# Mutating a minibinder against a Paracoccus TfoX N-terminal domain-containing protein

Target sequence: MARDRQTEELLREALLAALPRGTQLAERPMFGAQGFMLHGNLIGAASDRGVMLRVGKDAMPDALDLPGVGPMEMSGRTMGGFVRADETAHDDPDTLSRLTALAAAATLSLPPK

Starting binder, 82 residues: PPPLSPEERAEFERRMRRELREAEREYLRERGRPLPPEPPEPDEIDPDLEFLLGLYYMKYPAPGPLPPNMPTPREILEMYFQ

The predicted pose of the binder on its target:
């Protein structure tokens, strides 16, 4: 898994558009992905494997109805509240905008770390 | 080294999660920070750490060999907390 600077830029801009103006969005490299942090909580990541987003368990059905969006899995287990978006999703501005809106709502509801 | 079976890999991952949970509690205690409530399951961890492990396992999927130079729980926490 390697960096994908175009996908990182798409995700960065979509996250900032979904968040209040002036929000500080931190970034950290994580195993070849670029991780995005909001008040100390992970909101998402981007790599050559796509976009990964915390949408929260309540928003999972809405997110999974979008084309190119699936659950994020670890060793065949679904990680509740996290999705992976492929090129079909993250290259569609409307789909990416919906996903980042769900991620912003879920992550802003968390206490700061 | 030979590749782990899917079951062997799953057991390794459960052990890593338990170790990471204990390491997180020690890490926060060292910094004088409040400890979060203990999750009910012994291998349940903070969702952010689960996400971070999920990124790691996307790079090294099962079944397959474990990568050389596996990160320690401490190295994972330093990546997460800076």
């Amino acid at each position: 898994m390697a960096r994908d600077r175009q996908t990182e830029e798409l995700l960065r801009e979509a996250l900032l558009a979904a968040l209040p103006r002036g929000t500080q969005l931190a970034e950290r490299p994580m195993f070849g992905a670029q991780g995005f942090m909001l008040h100390g909580n992970l909101i998402g990541a981007a790599s050559d494997r796509g976009v990964m987003l915390r949408v929260g368990k309540d928003a999972m059905p809405d997110a999974l109805d979008l084309p190119g969006v699936g659950p994020m899995e670890m060793s065949g287990r679904t990680m509740g509240g996290f999705v992976r978006a492929d090129e079909t999703a993250h290259d569609d501005p409307d789909t990416l905008s919906r996903l980042t809106a769900l991620a912003a709502a879920a992550t802003l509801s968390l206490p700061p770390k | 080294p030979p590749p782990l079976s899917p079951e062997e890999r799953a057991e390794f991952e459960r052990r890593m999660r338990r170790e990471l949970r204990e390491a997180e509690r020690e890490y926060l205690r060292e910094r004088g920070r409040p400890l979060p409530p203990e999750p009910p399951e012994p291998d349940e961890i903070d969702p952010d750490l689960e996400f971070l492990l999920g990124l790691y396992y996307m790079k090294y999927p099962a079944p397959g060999p474990l990568p050389p130079n596996m990160p320690t729980p401490r190295e994972i926490l330093e990546m997460y907390f800076q």

The target was a TfoX N-terminal domain-containing protein from Paracoccus. Its site combined methionine-rich strands (M30, M37, M52) and loops (M72, M74, M79) with L42, F31, F82 and basic residues such as R54, R77 and K113. The binder laid helix 2 across this surface, flanked by helices 1 and 3.

All structures here were computed, and every effect is a prediction from the modelled interface rather than a measurement. Each design was made from, and compared with, the best one so far, called the template.

## Design 1: R14L/L53I

Binder R14, in helix 1, had no steady target contact, and L53, in helix 2, only grazed target M74. With R14L/L53I, the binder was predicted to bind as before. I53 rested against M74 while L14 stayed out of contact, and a few contacts elsewhere were lost, perhaps offsetting the gain. The template was unchanged.

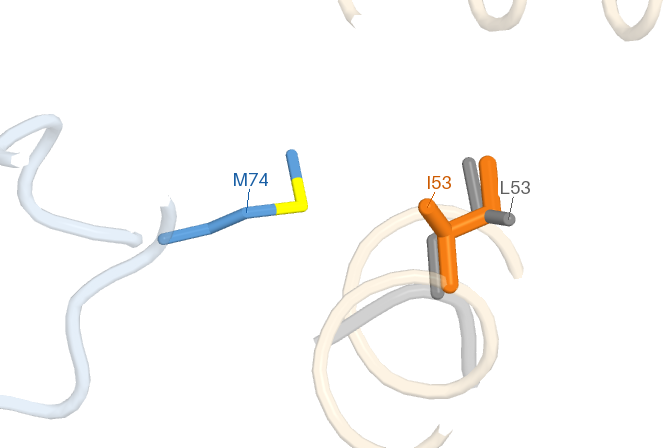
L53I beside target M74, with the old side chain in gray, the new one in orange and target residues in blue. Here and below, any dashes link polar atoms that lie close in one sampled model; the description keeps to bonds found in a majority of the models.

## Design 2: A23V/E50D/A62E

Binder A23, in helix 1, lay off the interface, E50 in helix 2 leaned on target M79, and loop residue A62 brushed target S75. Predicted binding held. D50 retained M79 and formed a salt bridge with target R77, whereas V23 and E62 made no steady contact. The new charge pair brought no evident net benefit, and the mutations were dropped.

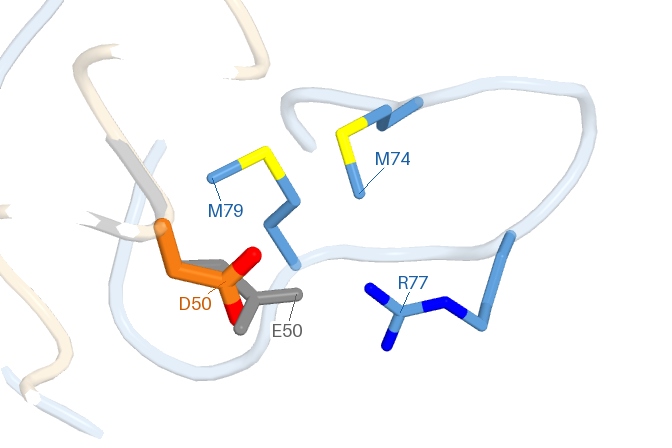
E50D with target M74, R77 and M79.

## Design 3: L55Y/Y57W/K59W

In binder helix 2, L55 nestled among target M30, A33, A45, M52 and M72, while Y57 touched target M74 and K59 touched target M1. Modelled binding was worse than the template's. Y55 hydrogen-bonded to target S47 but left M30 and M72; W57 kept M74, and W59 reached target R49 and R84. Binder M58 lost its backbone hydrogen bond to R49. The larger rings may have unsettled the helix, although no single mutation could be blamed.

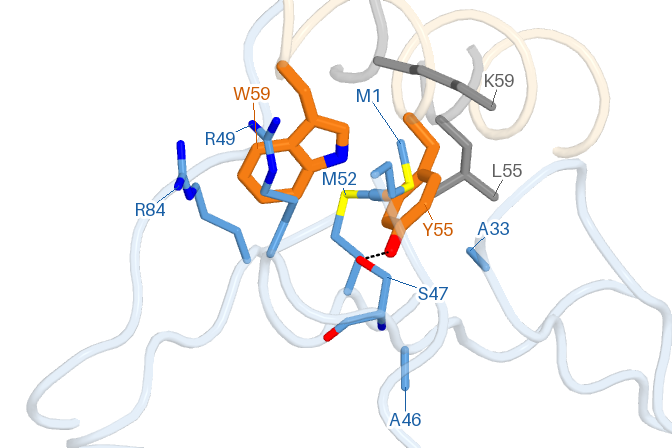
L55Y and K59W with target M1, A33, S47, R49, M52 and R84.

## Design 4: D48I

Binder D48, early in helix 2, formed salt bridges with target R54 and K113, hydrogen-bonded to the backbone of target L42, and lay against N41 and L42. D48I yielded a far looser predicted binder, which could not be placed reliably on the target. Isoleucine can neither balance positive charge nor accept a side-chain hydrogen bond, so the mutation probably removed a polar anchor.

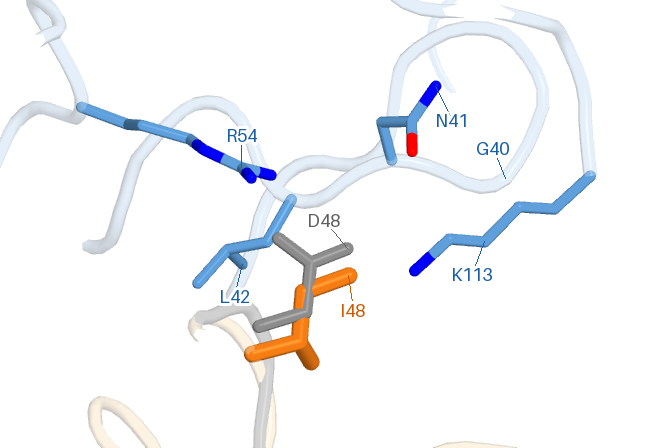
D48I with target N41, L42, R54 and K113.

## Design 5: I76E

Binder I76, in helix 3, lightly touched target F31. Following I76E, predicted binding was reduced. E76 met F31 and hydrogen-bonded to its backbone, but binder P71 lost contact with F31, P47 with target F82, and L55 with target A33. A carboxylate is costly to strip of water beside a nonpolar patch, and the hydrogen bond may not have repaid that cost.

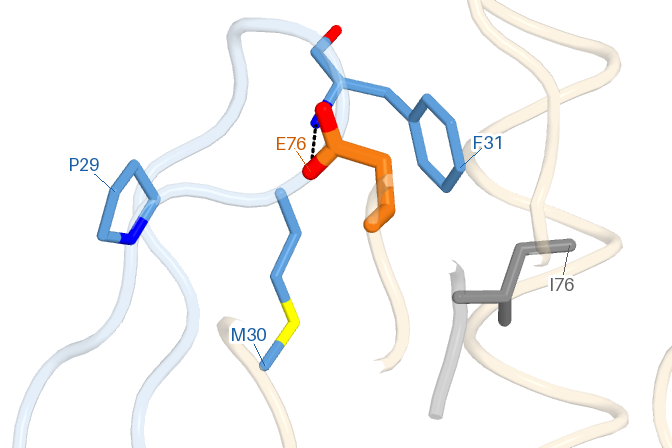
I76E with target P29, M30 and F31.

## Design 6: L52W

Binder L52, in helix 2, sat against target M30 and F31. The L52W design was predicted to bind more weakly than the template. Tryptophan reached the same residues, but contacts shifted nearby: binder P47 left target F82, and D48 left target N41. The indole was plausibly too bulky for the helix to keep its seating.

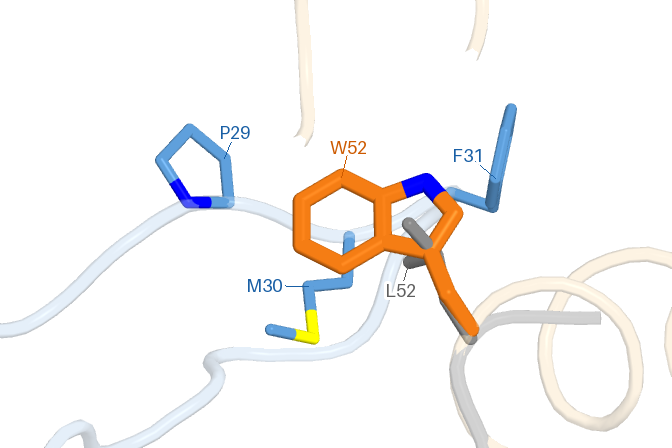
L52W with target P29, M30 and F31.

## Design 7: E50H/L55Y

Binder E50 bordered target M79, and L55 occupied the nonpolar patch around target M30, A33 and M52. With E50H/L55Y, the binder was expected to bind much less readily, and no dependable arrangement of the complex emerged. Y55 had also appeared in the weaker design 3, suggesting a poor fit, while H50 removed a negative charge near target R77. Their separate effects remained unknown.

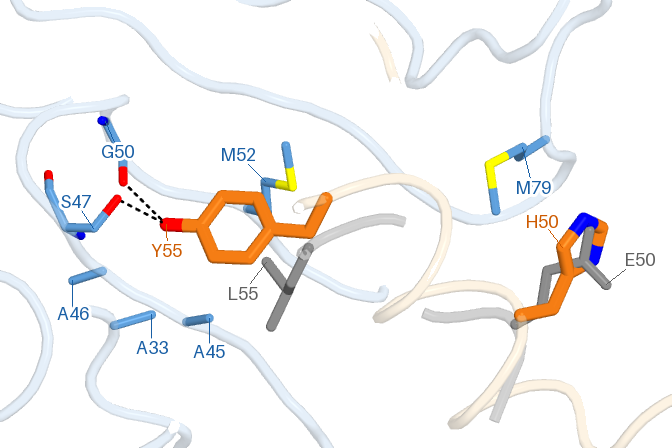
L55Y and E50H with target A33, A45, S47, M52 and M79.

## Design 8: R17K

Binder R17, in helix 1, touched target M74 and lay close to the like charge of target R77. Predicted binding improved, and this design became the template. K17 kept both the contact and the charged neighbor, while binder E13 gained contact with M74. The slimmer lysine may have eased crowding, but the contacts did not clearly explain the gain.

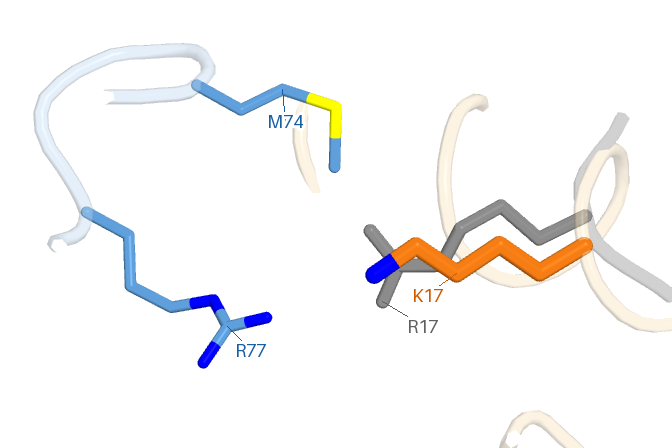
R17K with target M74 and R77.

## Design 9: P63G

Binder P63 lay in a loop, without steady target contact. After P63G, computed binding was on par with the template's. Glycine likewise stayed clear of the target, and new contacts elsewhere, including a salt bridge from binder E13 to target R77, made no net difference. The loop apparently tolerated added flexibility, but the template kept its proline.

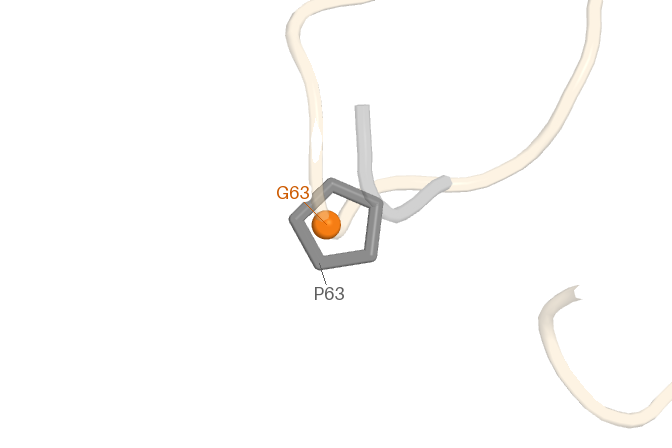
P63G, with no target residue close enough to be drawn.

## Design 10: M79H/Y80H/Q82L

In helix 3, binder M79 covered target M30 and F31. Binder Y80 lay against target M37 and L42 and hydrogen-bonded to R28, G40 and K113, while the terminal Q82 touched R28. The mutations yielded a looser binder in the prediction. Both histidines only skimmed the target, although L82 made a backbone hydrogen bond to R28. Histidine probably lacked the nonpolar surface of methionine and the reach of tyrosine.

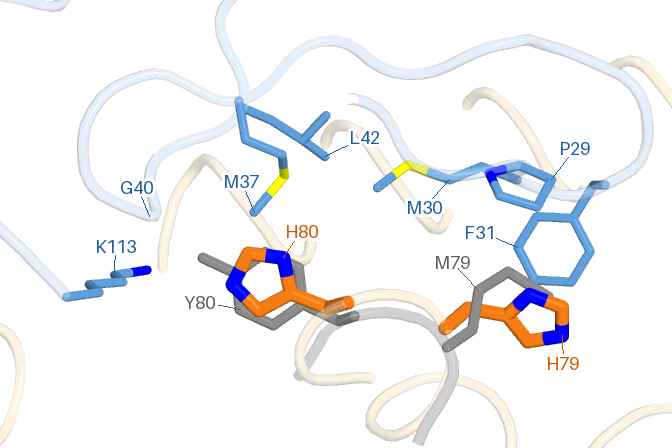
Y80H and M79H with target M30, F31, M37, G40, L42 and K113.

## Design 11: D48L/K59Y/F81I

Binder D48 paired with target R54 and K113, K59 touched target M1, and F81 in helix 3 grazed target R28. Following these mutations, predicted binding was sharply reduced, and the binder's position became uncertain. Given design 4, losing the aspartate could have accounted for this, leaving the effects of Y59 and I81 unresolved.

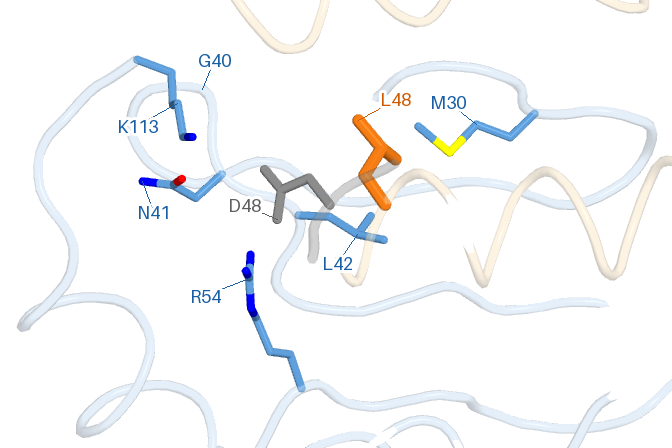
D48L with target N41, L42, R54 and K113.

## Design 12: D48L/K59I

Here binder D48, between target R54 and K113, and K59, beside target M1, were mutated without F81. This design was predicted to bind far more weakly than the template, with no trustworthy model of the complex. Changing the companion mutations had not rescued L48, which again pointed to the missing carboxylate.

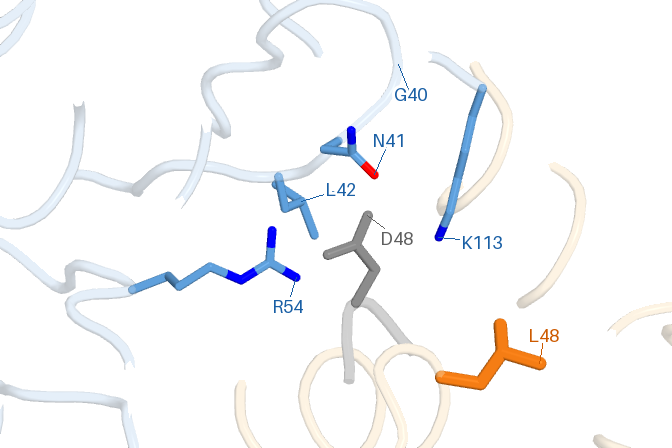
D48L, laid onto the template's pose, with target N41, L42, R54 and K113.

## Design 13: F51M/G54A

Binder F51, in helix 2, lay among target L42, G44, M52, M72 and F82. Binder G54 only just reached target M72, M74 and M79. With F51M/G54A, the binder was expected to bind more readily, and both mutations entered the template. M51 gave up G44 but added target M79, and A54 settled against target M74 and M79. Flexible methionine may have fitted the hollow better than a rigid ring, while alanine added a methyl group and generally favors helices. Neither was tested alone.

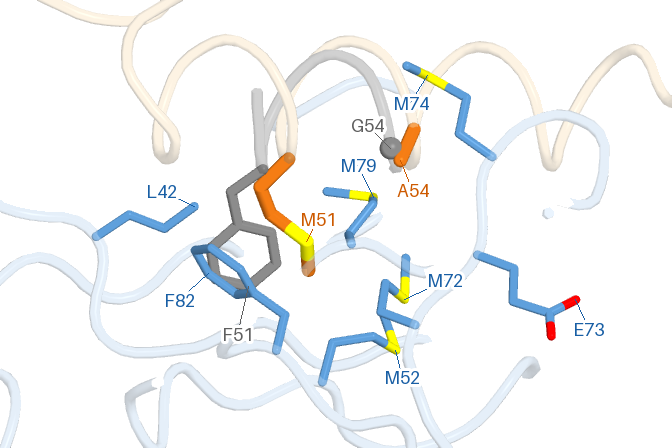
F51M and G54A with target L42, M52, M72, M74, M79 and F82.

## Design 14: L52V/Y57M/P71I

Binder L52 touched target M30 and F31, Y57 touched target M74, and loop residue P71 met F31. Modelled binding improved, and all three mutations were carried forward. V52 kept only M30, M57 merely brushed M74, and I71 retained F31. Meanwhile, binder E13 and L53 gained contact with M74 as K17 lost it. Smaller side chains at 52 and 57 may have let the helix settle, consistent with the penalty for W52, but the credit could not be divided.

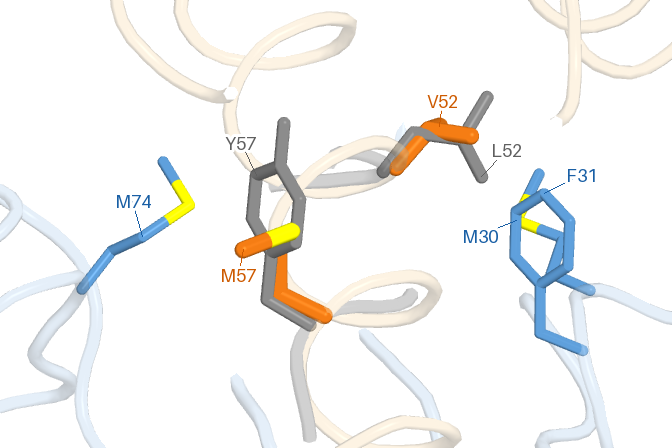
L52V and Y57M with target M30, F31 and M74.

## Design 15: D48K/K59V

Binder D48 still bridged target R54 and K113, while K59 now touched target F31 and hydrogen-bonded to the backbone of target M1. Predicted binding was far worse than the template's, and the binder had no reliable placement. K48 presumably exchanged attraction for repulsion, and V59 may have added to the loss.

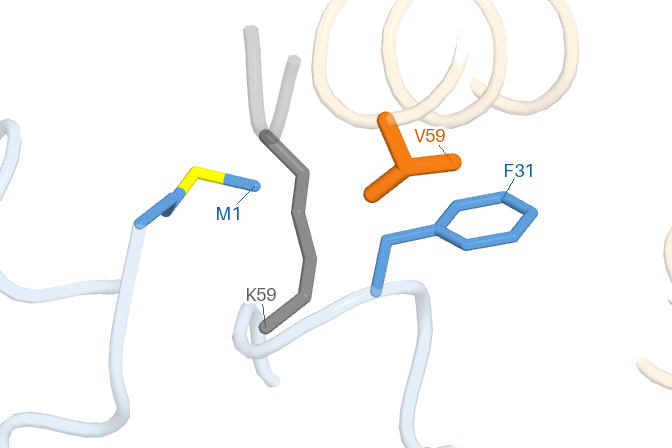
K59V, laid onto the template's pose, with target M1 and F31.

## Design 16: Y80K

Binder Y80 lay against target M37 and K113, hydrogen-bonding to K113, the G40 backbone and, through its own backbone, R28. Y80K yielded a much looser predicted binder. K80 retained only a contact with K113, without any of those hydrogen bonds. Lysine supplied no ring to cover M37 and brought like charges together, which probably explained the loss. The template kept its tyrosine.

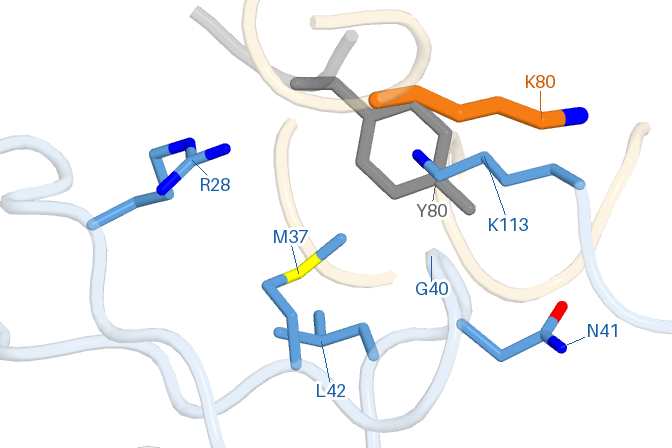
Y80K with target R28, M37, G40 and K113.

## The best design

Design 14, carrying R17K/F51M/L52V/G54A/Y57M/P71I, was the best overall. It was predicted to bind far better than the starting binder, with a confidently modelled interface.

Final sequence: PPPLSPEERAEFERRMKRELREAEREYLRERGRPLPPEPPEPDEIDPDLEMVLALYMMKYPAPGPLPPNMITPREILEMYFQ

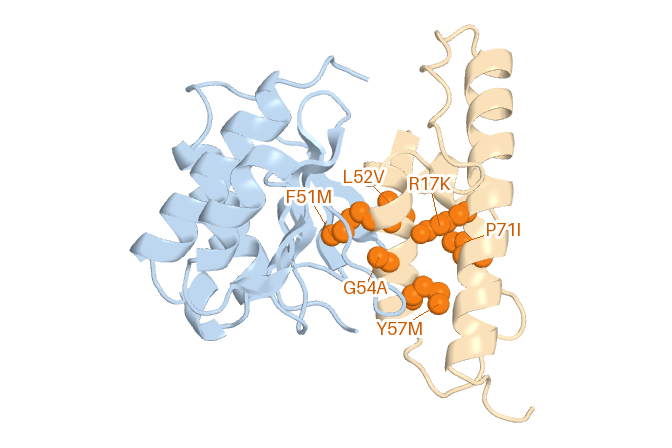
The final complex, with the target in pale blue, the binder in pale orange and side chains that differ from the start as orange spheres.

## What the target wants from a binder

The predictions favored two anchors on the binder: aspartate at 48, facing target R54 and K113, and tyrosine at 80, spanning target M37, G40 and K113. Every design that replaced either fared worse, and single mutations confirmed the model's dependence on each.

Across the target's methionine-rich surface, the predictions favored nonpolar side chains of modest size. Binder M51, V52, A54 and L55 filled this role in helix 2, with I71 and M79 covering target F31, although these choices were tested only in combination. At the edge, lysine was preferred to arginine at binder position 17, and binder E13 and E50 paired with target R77 in the best design.

The predictions argued against nonpolar or positive residues at binder position 48, lysine at 80, tryptophan at 52, glutamate at 76 and, less certainly, tyrosine at 55. Added bulk or a new hydrogen bond did not by itself improve predicted binding.